The target is ribosome maturation factor RimM from Marinilabiliaceae.

Target sequence: MLLKENTVQIGFIQKTHGVKGELSLALMDGFYTEDMDWEFLLLDIDHGLVPFYVESYRVKSAQSMLVKLESIDSETKASGVCGTQVYVEKSEMEEEQEFTSNAFVGYKVYDKSKAFIGEIVEVQDISNNPLFVLDYEGKEILVPINPDFIKEVDASQSMLKVDLPDGLVDLYLDEDNDELDM

Starting minibinder: SDRARLKEIIRELRVRERDPDLSWVGRSFVIFMIKQLEKLIDPVIVDWKGLRERFLDALPYVPQSVKDLLFRN

The two are predicted to dock like this:
């Protein structure tokens, strides 16, 4: 049961975007796009809070974003949810649930240059510094799980776009290349 | 076993998901159940009471076979 007492309103659906069902989500004061990590959104439709998985999203501003929700795949369906209040579970607002490890296993990761840097095969937590373990052509690459590095999540294609500091990817790739089995 | 029971629930839900008579609200609940249950990879013991409570609002949209499996002792 997704009880209202266990949820918090984060904003509302402001308008449709395009013809494929994208929605403009406007966040309320105190909620910012850089702090959000959502698996699904709860829309307050006449029969209660209805869960919709986030397929993809793109940040437009500090308090505005475009979201594509599963099952909302046309302008007509998108128009039908305009003005609805949007909620998330309180557990999704807490730090310990920002990056549930199994939710991203299988995702393909691309850096800011659009280069593929590997597929997530597991999550490791080293001294409270969680890392994605990526498989790139049989080589292991470790990417810190830091919300500041996450730029785009596309759940429908299982893709993650990151913006890592310059040289970080190169360092991990060089280390993995030196560890080839003889 | 709880693993076999979960697999059967997920199988029934995937059939339900493709039902053309299911409303888009109902389909959203069914998809939610499927994805939440799929997170339970290799459970030793499933918290069936917790699952029943979590999915209460979805129950009108699922087949009786799924409800029977969820509420089985």
């Amino acid at each position: 049961m997704l009880l209202k007492e266990n949820t918090v309103q984060i904003g509302f659906i402001q308008k449709t975007h395009g013809v494929k069902g994208e929605l403009s989500l406007a966040l309320m004061d105190g909620f910012y796009t850089e702090d959000m990590d959502w698996e699904f959104l709860l829309l307050d439709i006449d029969h209660g809070l209805v869960p919709f998985y986030v397929e993809s999203y793109r940040v437009k501003s500090a308090q505005s974003m475009l979201v594509k929700l599963e099952s909302i795949d046309s302008e007509t369906k998108a128009s039908g949810v305009c003005g609805t209040q949007v909620y998330v579970e309180k557990s999704e607002m807490e730090e310990e649930q920002e990056f549930t490890s199994n939710a991203f296993v299988g995702y393909k990761v691309y850096d800011k240059s659009k280069a593929f840097i590997g597929e997530i095969v597991e999550v490791q937590d080293i001294s409270n510094n969680p890392l994605f373990v990526l498989d790139y052509e049989g080589k292991e690459i470790l990417v810190p799980i830091n919300p500041d590095f996450i730029k785009e999540v596309d759940a429908s294609q299982s893709m993650l776009k990151v913006d890592l500091p310059d040289g970080l990817v190169d360092l991990y790739l060089d280390e993995d290349n030196d560890e080839l089995d003889m | 076993s709880d693993r076999a029971r979960l697999k059967e629930i997920i199988r029934e839900l995937r059939v339900r998901e493709r039902d053309p008579d299911l409303s888009w609200v109902g389909r959203s609940f069914v998809i939610f159940m499927i994805k939440q249950l799929e997170k339970l990879i290799d459970p030793v013991i499933v918290d069936w009471k917790g699952l029943r409570e979590r999915f209460l609002d979805a129950l009108p949209y699922v087949p009786q076979s799924v409800k029977d499996l969820l509420f089985r002792n």

All structures and binding outcomes described here are computed rather than measured.

## Mutant 1: P43V

The P43V variant is predicted to keep about the affinity of its parent, the starting design. Binder P43 sits in a loop and has no lasting contact with the target, whereas valine there rests against target T100. Nearby, binder L40 picks up target F99, and binder V44 reaches target I145 and N146. The added contacts bring no clear benefit, so the parent stays.

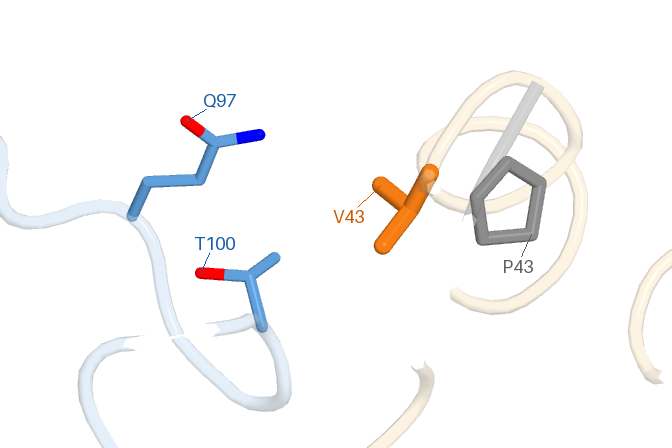
P43V near target Q97 and T100, with the old side chain in gray overlaid on the new pose, the new one in orange and target residues in blue. Only one of the repeated predictions is pictured each time, with dashes for its possible hydrogen bonds; the discussion ignores those that don't recur across predictions.

## Mutant 2: F29Q

Flagging F29Q: probably looser than the parent, going by the prediction. F29, on the binder's second helix, lies against target V50 and P51. The glutamine version has no reliable bound structure, but a polar amide is plausibly a poor substitute for an aromatic ring on this nonpolar patch. The swap is dropped.

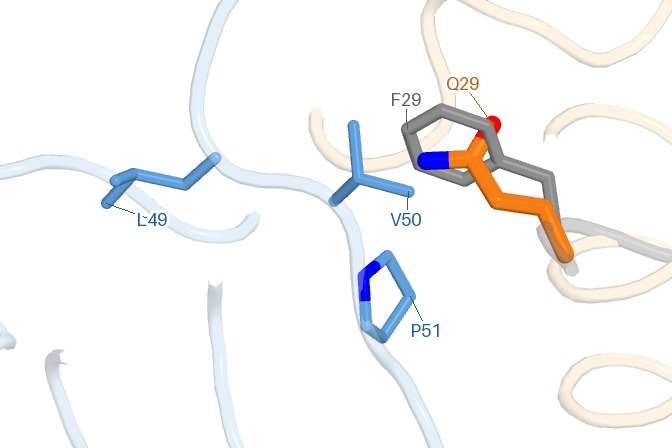
F29Q overlaid on the parent's pose, beside target L49, V50 and P51.

## Mutant 3: F32M/K35M

After F32M/K35M, the binder is expected to show a loss in affinity relative to the parent. On helix 2, binder F32 contacts target F40, P51 and Y53, while binder K35 leans on Y53 and forms a salt bridge with target E70. The mutant cannot be placed with confidence. Its methionines give up both a flat ring and a positive charge, and either loss could be responsible. Neither swap is kept.

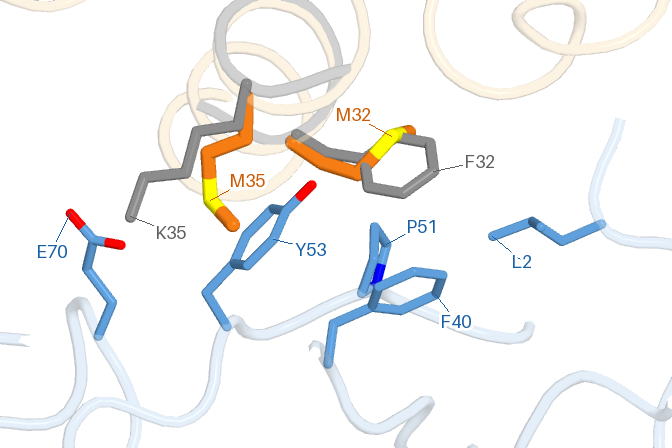
F32M/K35M overlaid on the parent's pose, with target F40, P51, Y53 and E70.

## Mutant 4: F29L

The F29L variant is predicted to lose affinity, so the parent keeps its phenylalanine. No dependable pose shows whether leucine still reaches target V50 and P51. Since leucine is nonpolar too, hydrophobicity alone seems insufficient here, and the breadth of a ring may matter.

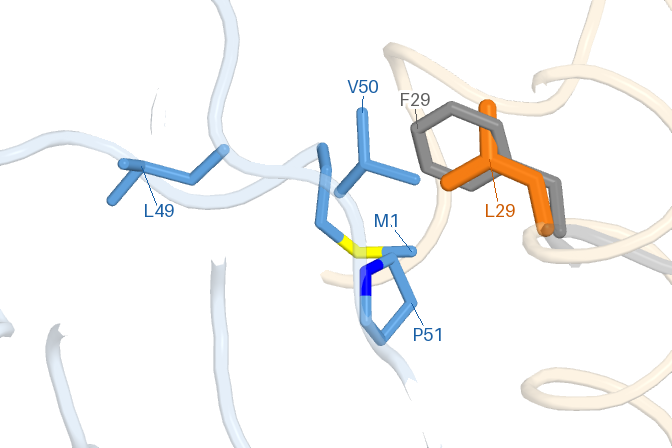
F29L beside target M1, L49, V50 and P51.

## Mutant 5: K35N/Q36K

K35N/Q36K is modelled as probably looser than the parent. Binder K35 pairs with target E70 and touches target Y53, to which binder Q36 makes a hydrogen bond. The mutant's placement is uncertain. A lysine one position along the helix apparently cannot make up for the original pair, though the effects of the two swaps can't be separated. Both are dropped.

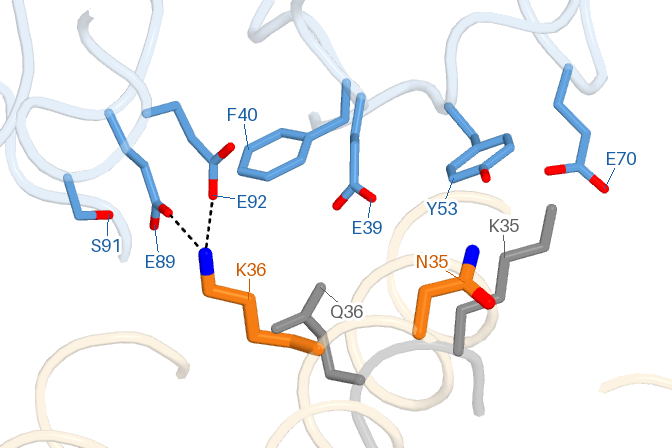
K35N/Q36K with target residues including E39, Y53, E70 and E89.

## Mutant 6: S28Y

After S28Y, the binder shows a large computed loss in affinity. In the parent, this small helix 2 serine sits against target F52. Tyrosine yields no trustworthy pose, and a reasonable guess is that its ring is too bulky for a spot where the helix runs close to the target. Serine stays.

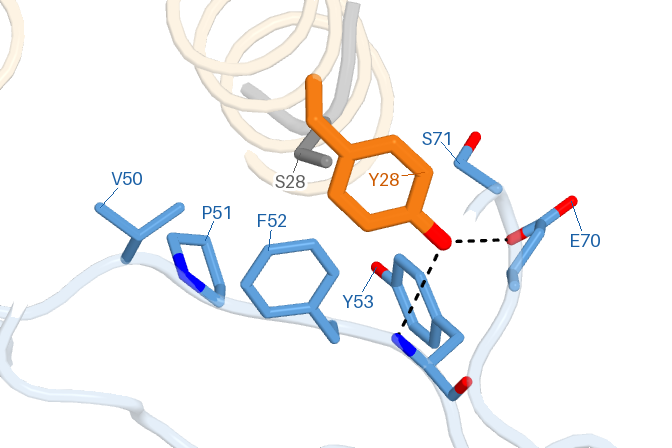
S28Y among target P51, F52, Y53, E70 and S71.

## Mutant 7: F29W/P43V

The F29W/P43V variant is predicted to gain a great deal of affinity, and it becomes the parent. Binder W29 keeps phenylalanine's contacts with target V50 and P51 and extends to target L2, while binder V43 again meets target T100. The binder also shifts, with its W24 now reaching target K77, its L40 target F99 and its V44 target I145.

P43V alone made little difference, so the gain points to tryptophan, at least alongside V43. Its larger ring system probably covers the nonpolar patch more fully.

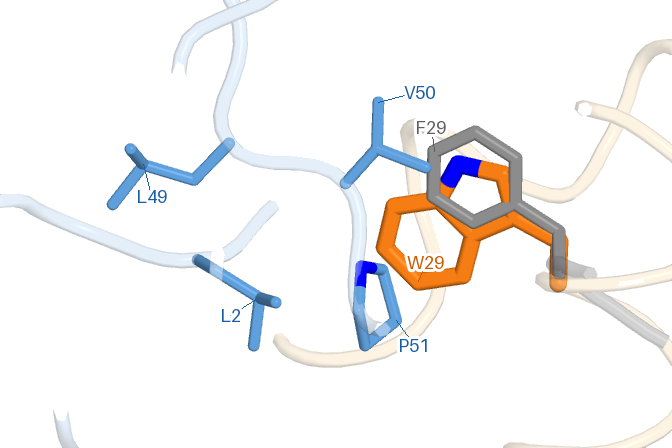
F29W with the old binder overlaid on the new pose, beside target L2, L49, V50 and P51.

## Mutant 8: W29M

Flagging W29M: probably far looser than the new parent, as modelled. Binder W29 spans target L2, V50 and P51, whereas methionine leaves the binding geometry unresolved. As with leucine, a nonpolar side chain without a ring seems unable to stand in for a broad, rigid face. Tryptophan stays.

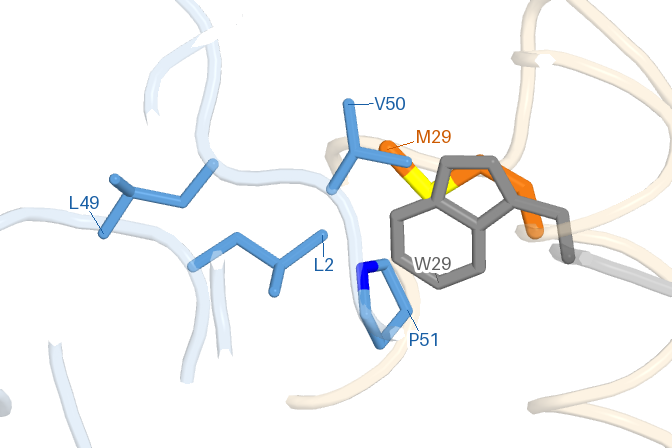
W29M beside target L2, L49, V50 and P51.

## Mutant 9: D57N

After D57N, the binder is expected to have lower affinity than the parent. D57, on binder helix 3, rests on target M1, which asparagine only grazes. Binder R54 also loses its backbone hydrogen bond to M1, although binder F32 gains target L2. The two side chains are similar in size, so aspartate's charge may help hold the target's N-terminus in place. The swap is dropped.

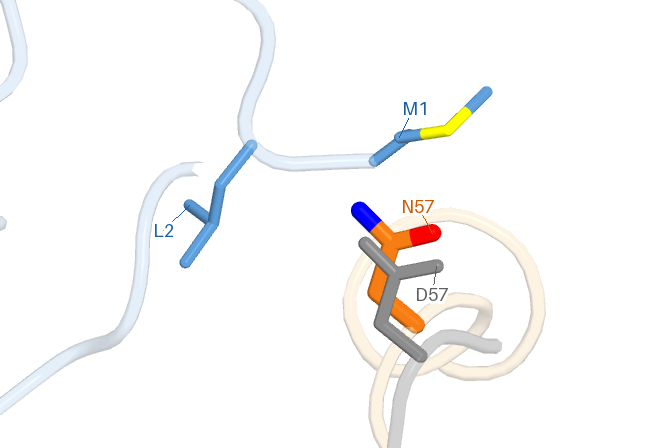
D57N next to target M1 and L2.

## Mutant 10: L51I

The L51I variant is predicted to lose affinity and is not kept. Both side chains contact target F99 from binder helix 3, so the contacts don't explain the result. One possibility is that isoleucine, which branches next to the backbone, fits the helix less comfortably.

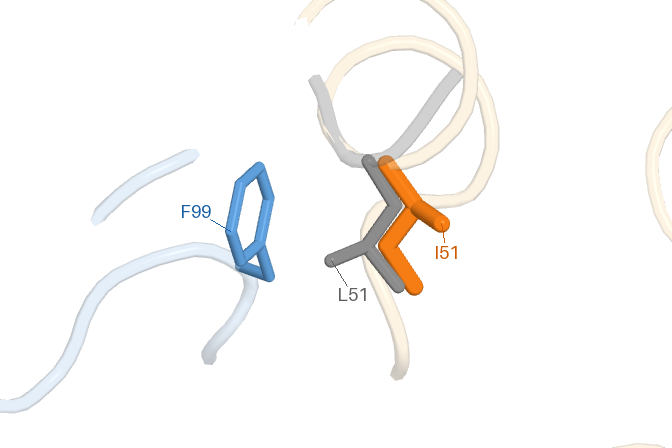
L51I against target F99.

## Mutant 11: W29E

The prediction flags W29E as probably much looser than the parent. Glutamate retains target P51 but gives up tryptophan's contacts with target L2 and V50. Binder R54 loses L2 as well, while binder F32 gains it. The likely cost is a poorly covered nonpolar patch with a charge beside it. The parent is unchanged.

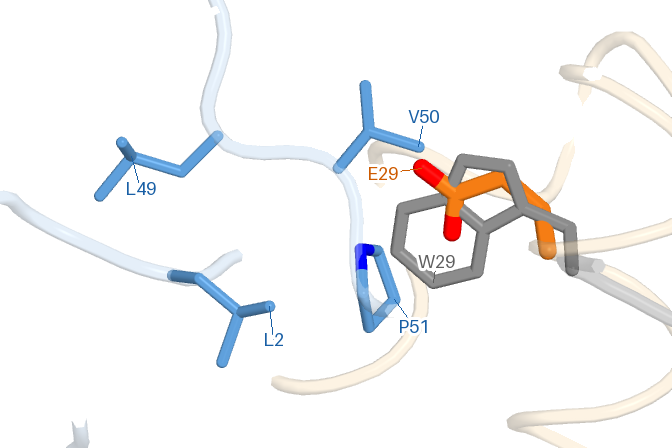
W29E beside target L2, L49, V50 and P51.

## Mutant 12: D57L

After D57L, the binder is expected to suffer a large loss in affinity. Leucine touches target M1, as aspartate does, and elsewhere binder D47 loses target F104. Touching M1 is evidently not enough. Both replacements tried at position 57 remove a negative charge, which may matter, but the contacts don't account well for the size of this drop. Aspartate stays.

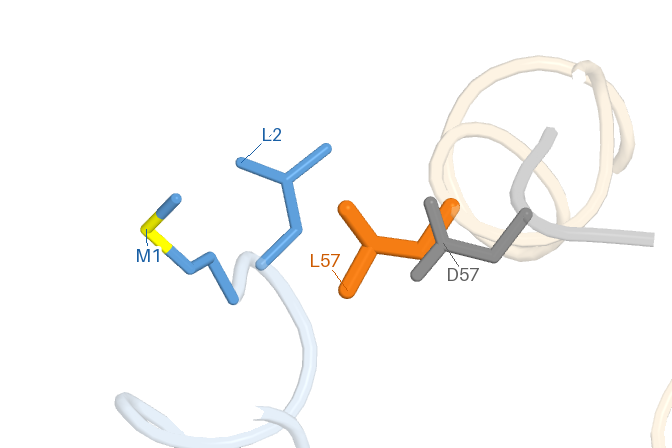
D57L next to target M1 and L2.

## Mutant 13: K39A

The K39A variant is predicted to gain affinity and becomes the parent. Binder K39, on helix 2, forms a salt bridge with target E39, while alanine makes no persistent contact. Binder W24 gains target I45, but binder L40 and V43 lose target F99 and T100 respectively, and binder D47 loses a backbone hydrogen bond to F99.

These changes don't readily explain a gain. A salt bridge can be worth little once the cost of shedding water and fixing a flexible lysine is paid, and alanine may help by stabilizing the helix.

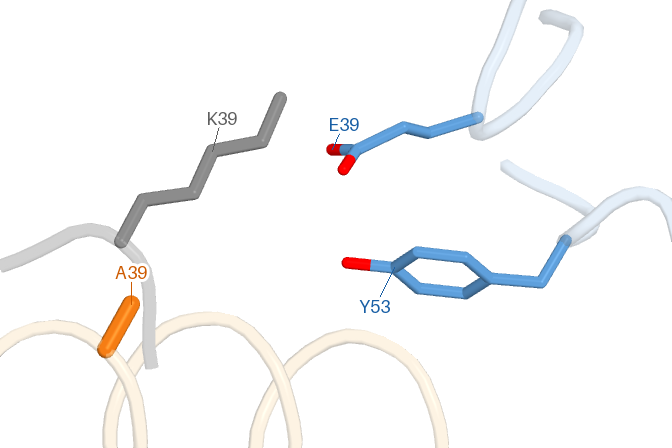
K39A near target E39 and Y53.

## Mutant 14: W24V

Flagging W24V: probably tighter than the parent, by prediction, and carried forward. On helix 2, binder W24 contacts target I45, F52, I72, K77 and V81. Valine keeps F52, I72 and K77, and its backbone forms a hydrogen bond to target S71. Binder V25 takes over target I45, and binder R27 reaches S71. The smaller side chain may let this stretch of helix settle closer to the target.

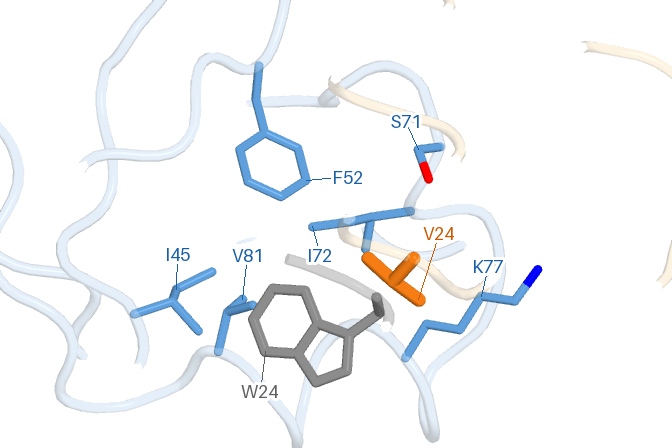
W24V among target I45, F52, S71, I72, K77 and V81.

## Mutant 15: F55V

After F55V, the binder shows a steep predicted loss in affinity, and the swap is dropped. Either side chain at this helix 3 position only brushes target M1. Yet binder V24 loses its hydrogen bond to target S71, binder R54 loses target L2, and binder D57 loses M1. Such scattered effects suggest that F55 supports the binder's own fold, keeping its helices positioned.

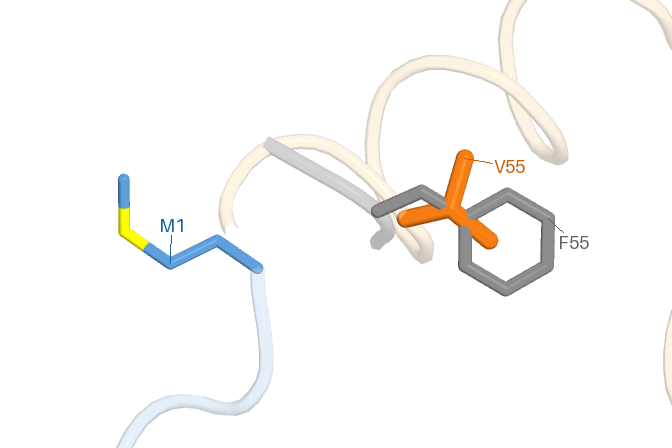
F55V near target M1.

## The final design

The best design overall is W24V/F29W/K39A/P43V, predicted to bind far better than the start and modelled with a confident interface.

Final sequence: SDRARLKEIIRELRVRERDPDLSVVGRSWVIFMIKQLEALIDVVIVDWKGLRERFLDALPYVPQSVKDLLFRN

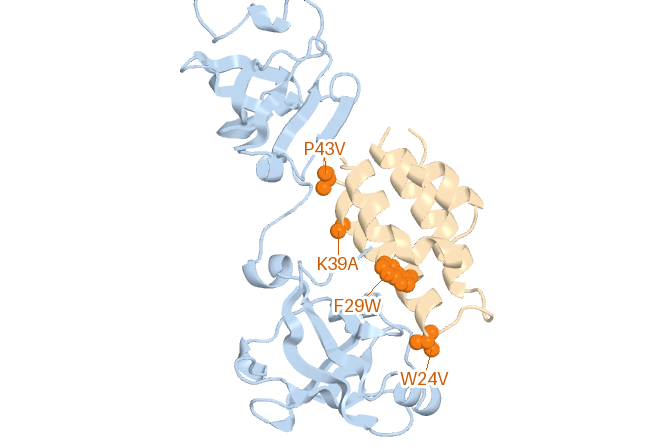
The final complex, with the target in pale blue, the binder in pale orange and the side chains that differ from the start as orange spheres.

## What RimM wants from a binder

Along binder helix 2, the predictions favor side chains sized to each site. That means a broad tryptophan at 29 over target L2, V50 and P51, a compact valine at 24 against target F52, I72 and K77, and a small serine at 28, which hydrogen bonds to the backbone of target P51. Alanine is preferred to lysine at 39. Around target Y53 and E70, the binder's aromatic F32, positive K35 and polar Q36 look worth keeping, though they were only changed in pairs.

On helix 3, the predictions favor leucine at 51, phenylalanine at 55 and aspartate at 57. Binder E53 and R54 hold target M1 through backbone hydrogen bonds, and R54 pairs with target E89. In the preceding loop, position 43 accepts proline or valine, and binder I45 sits in a nonpolar cluster that includes target F104, F132 and I145, although no swap tests its contribution.

The predictions argue against polar, charged or aliphatic replacements at binder position 29, a bulky ring at 28, removing the charge at 57, and β-branched replacements at 51 or 55.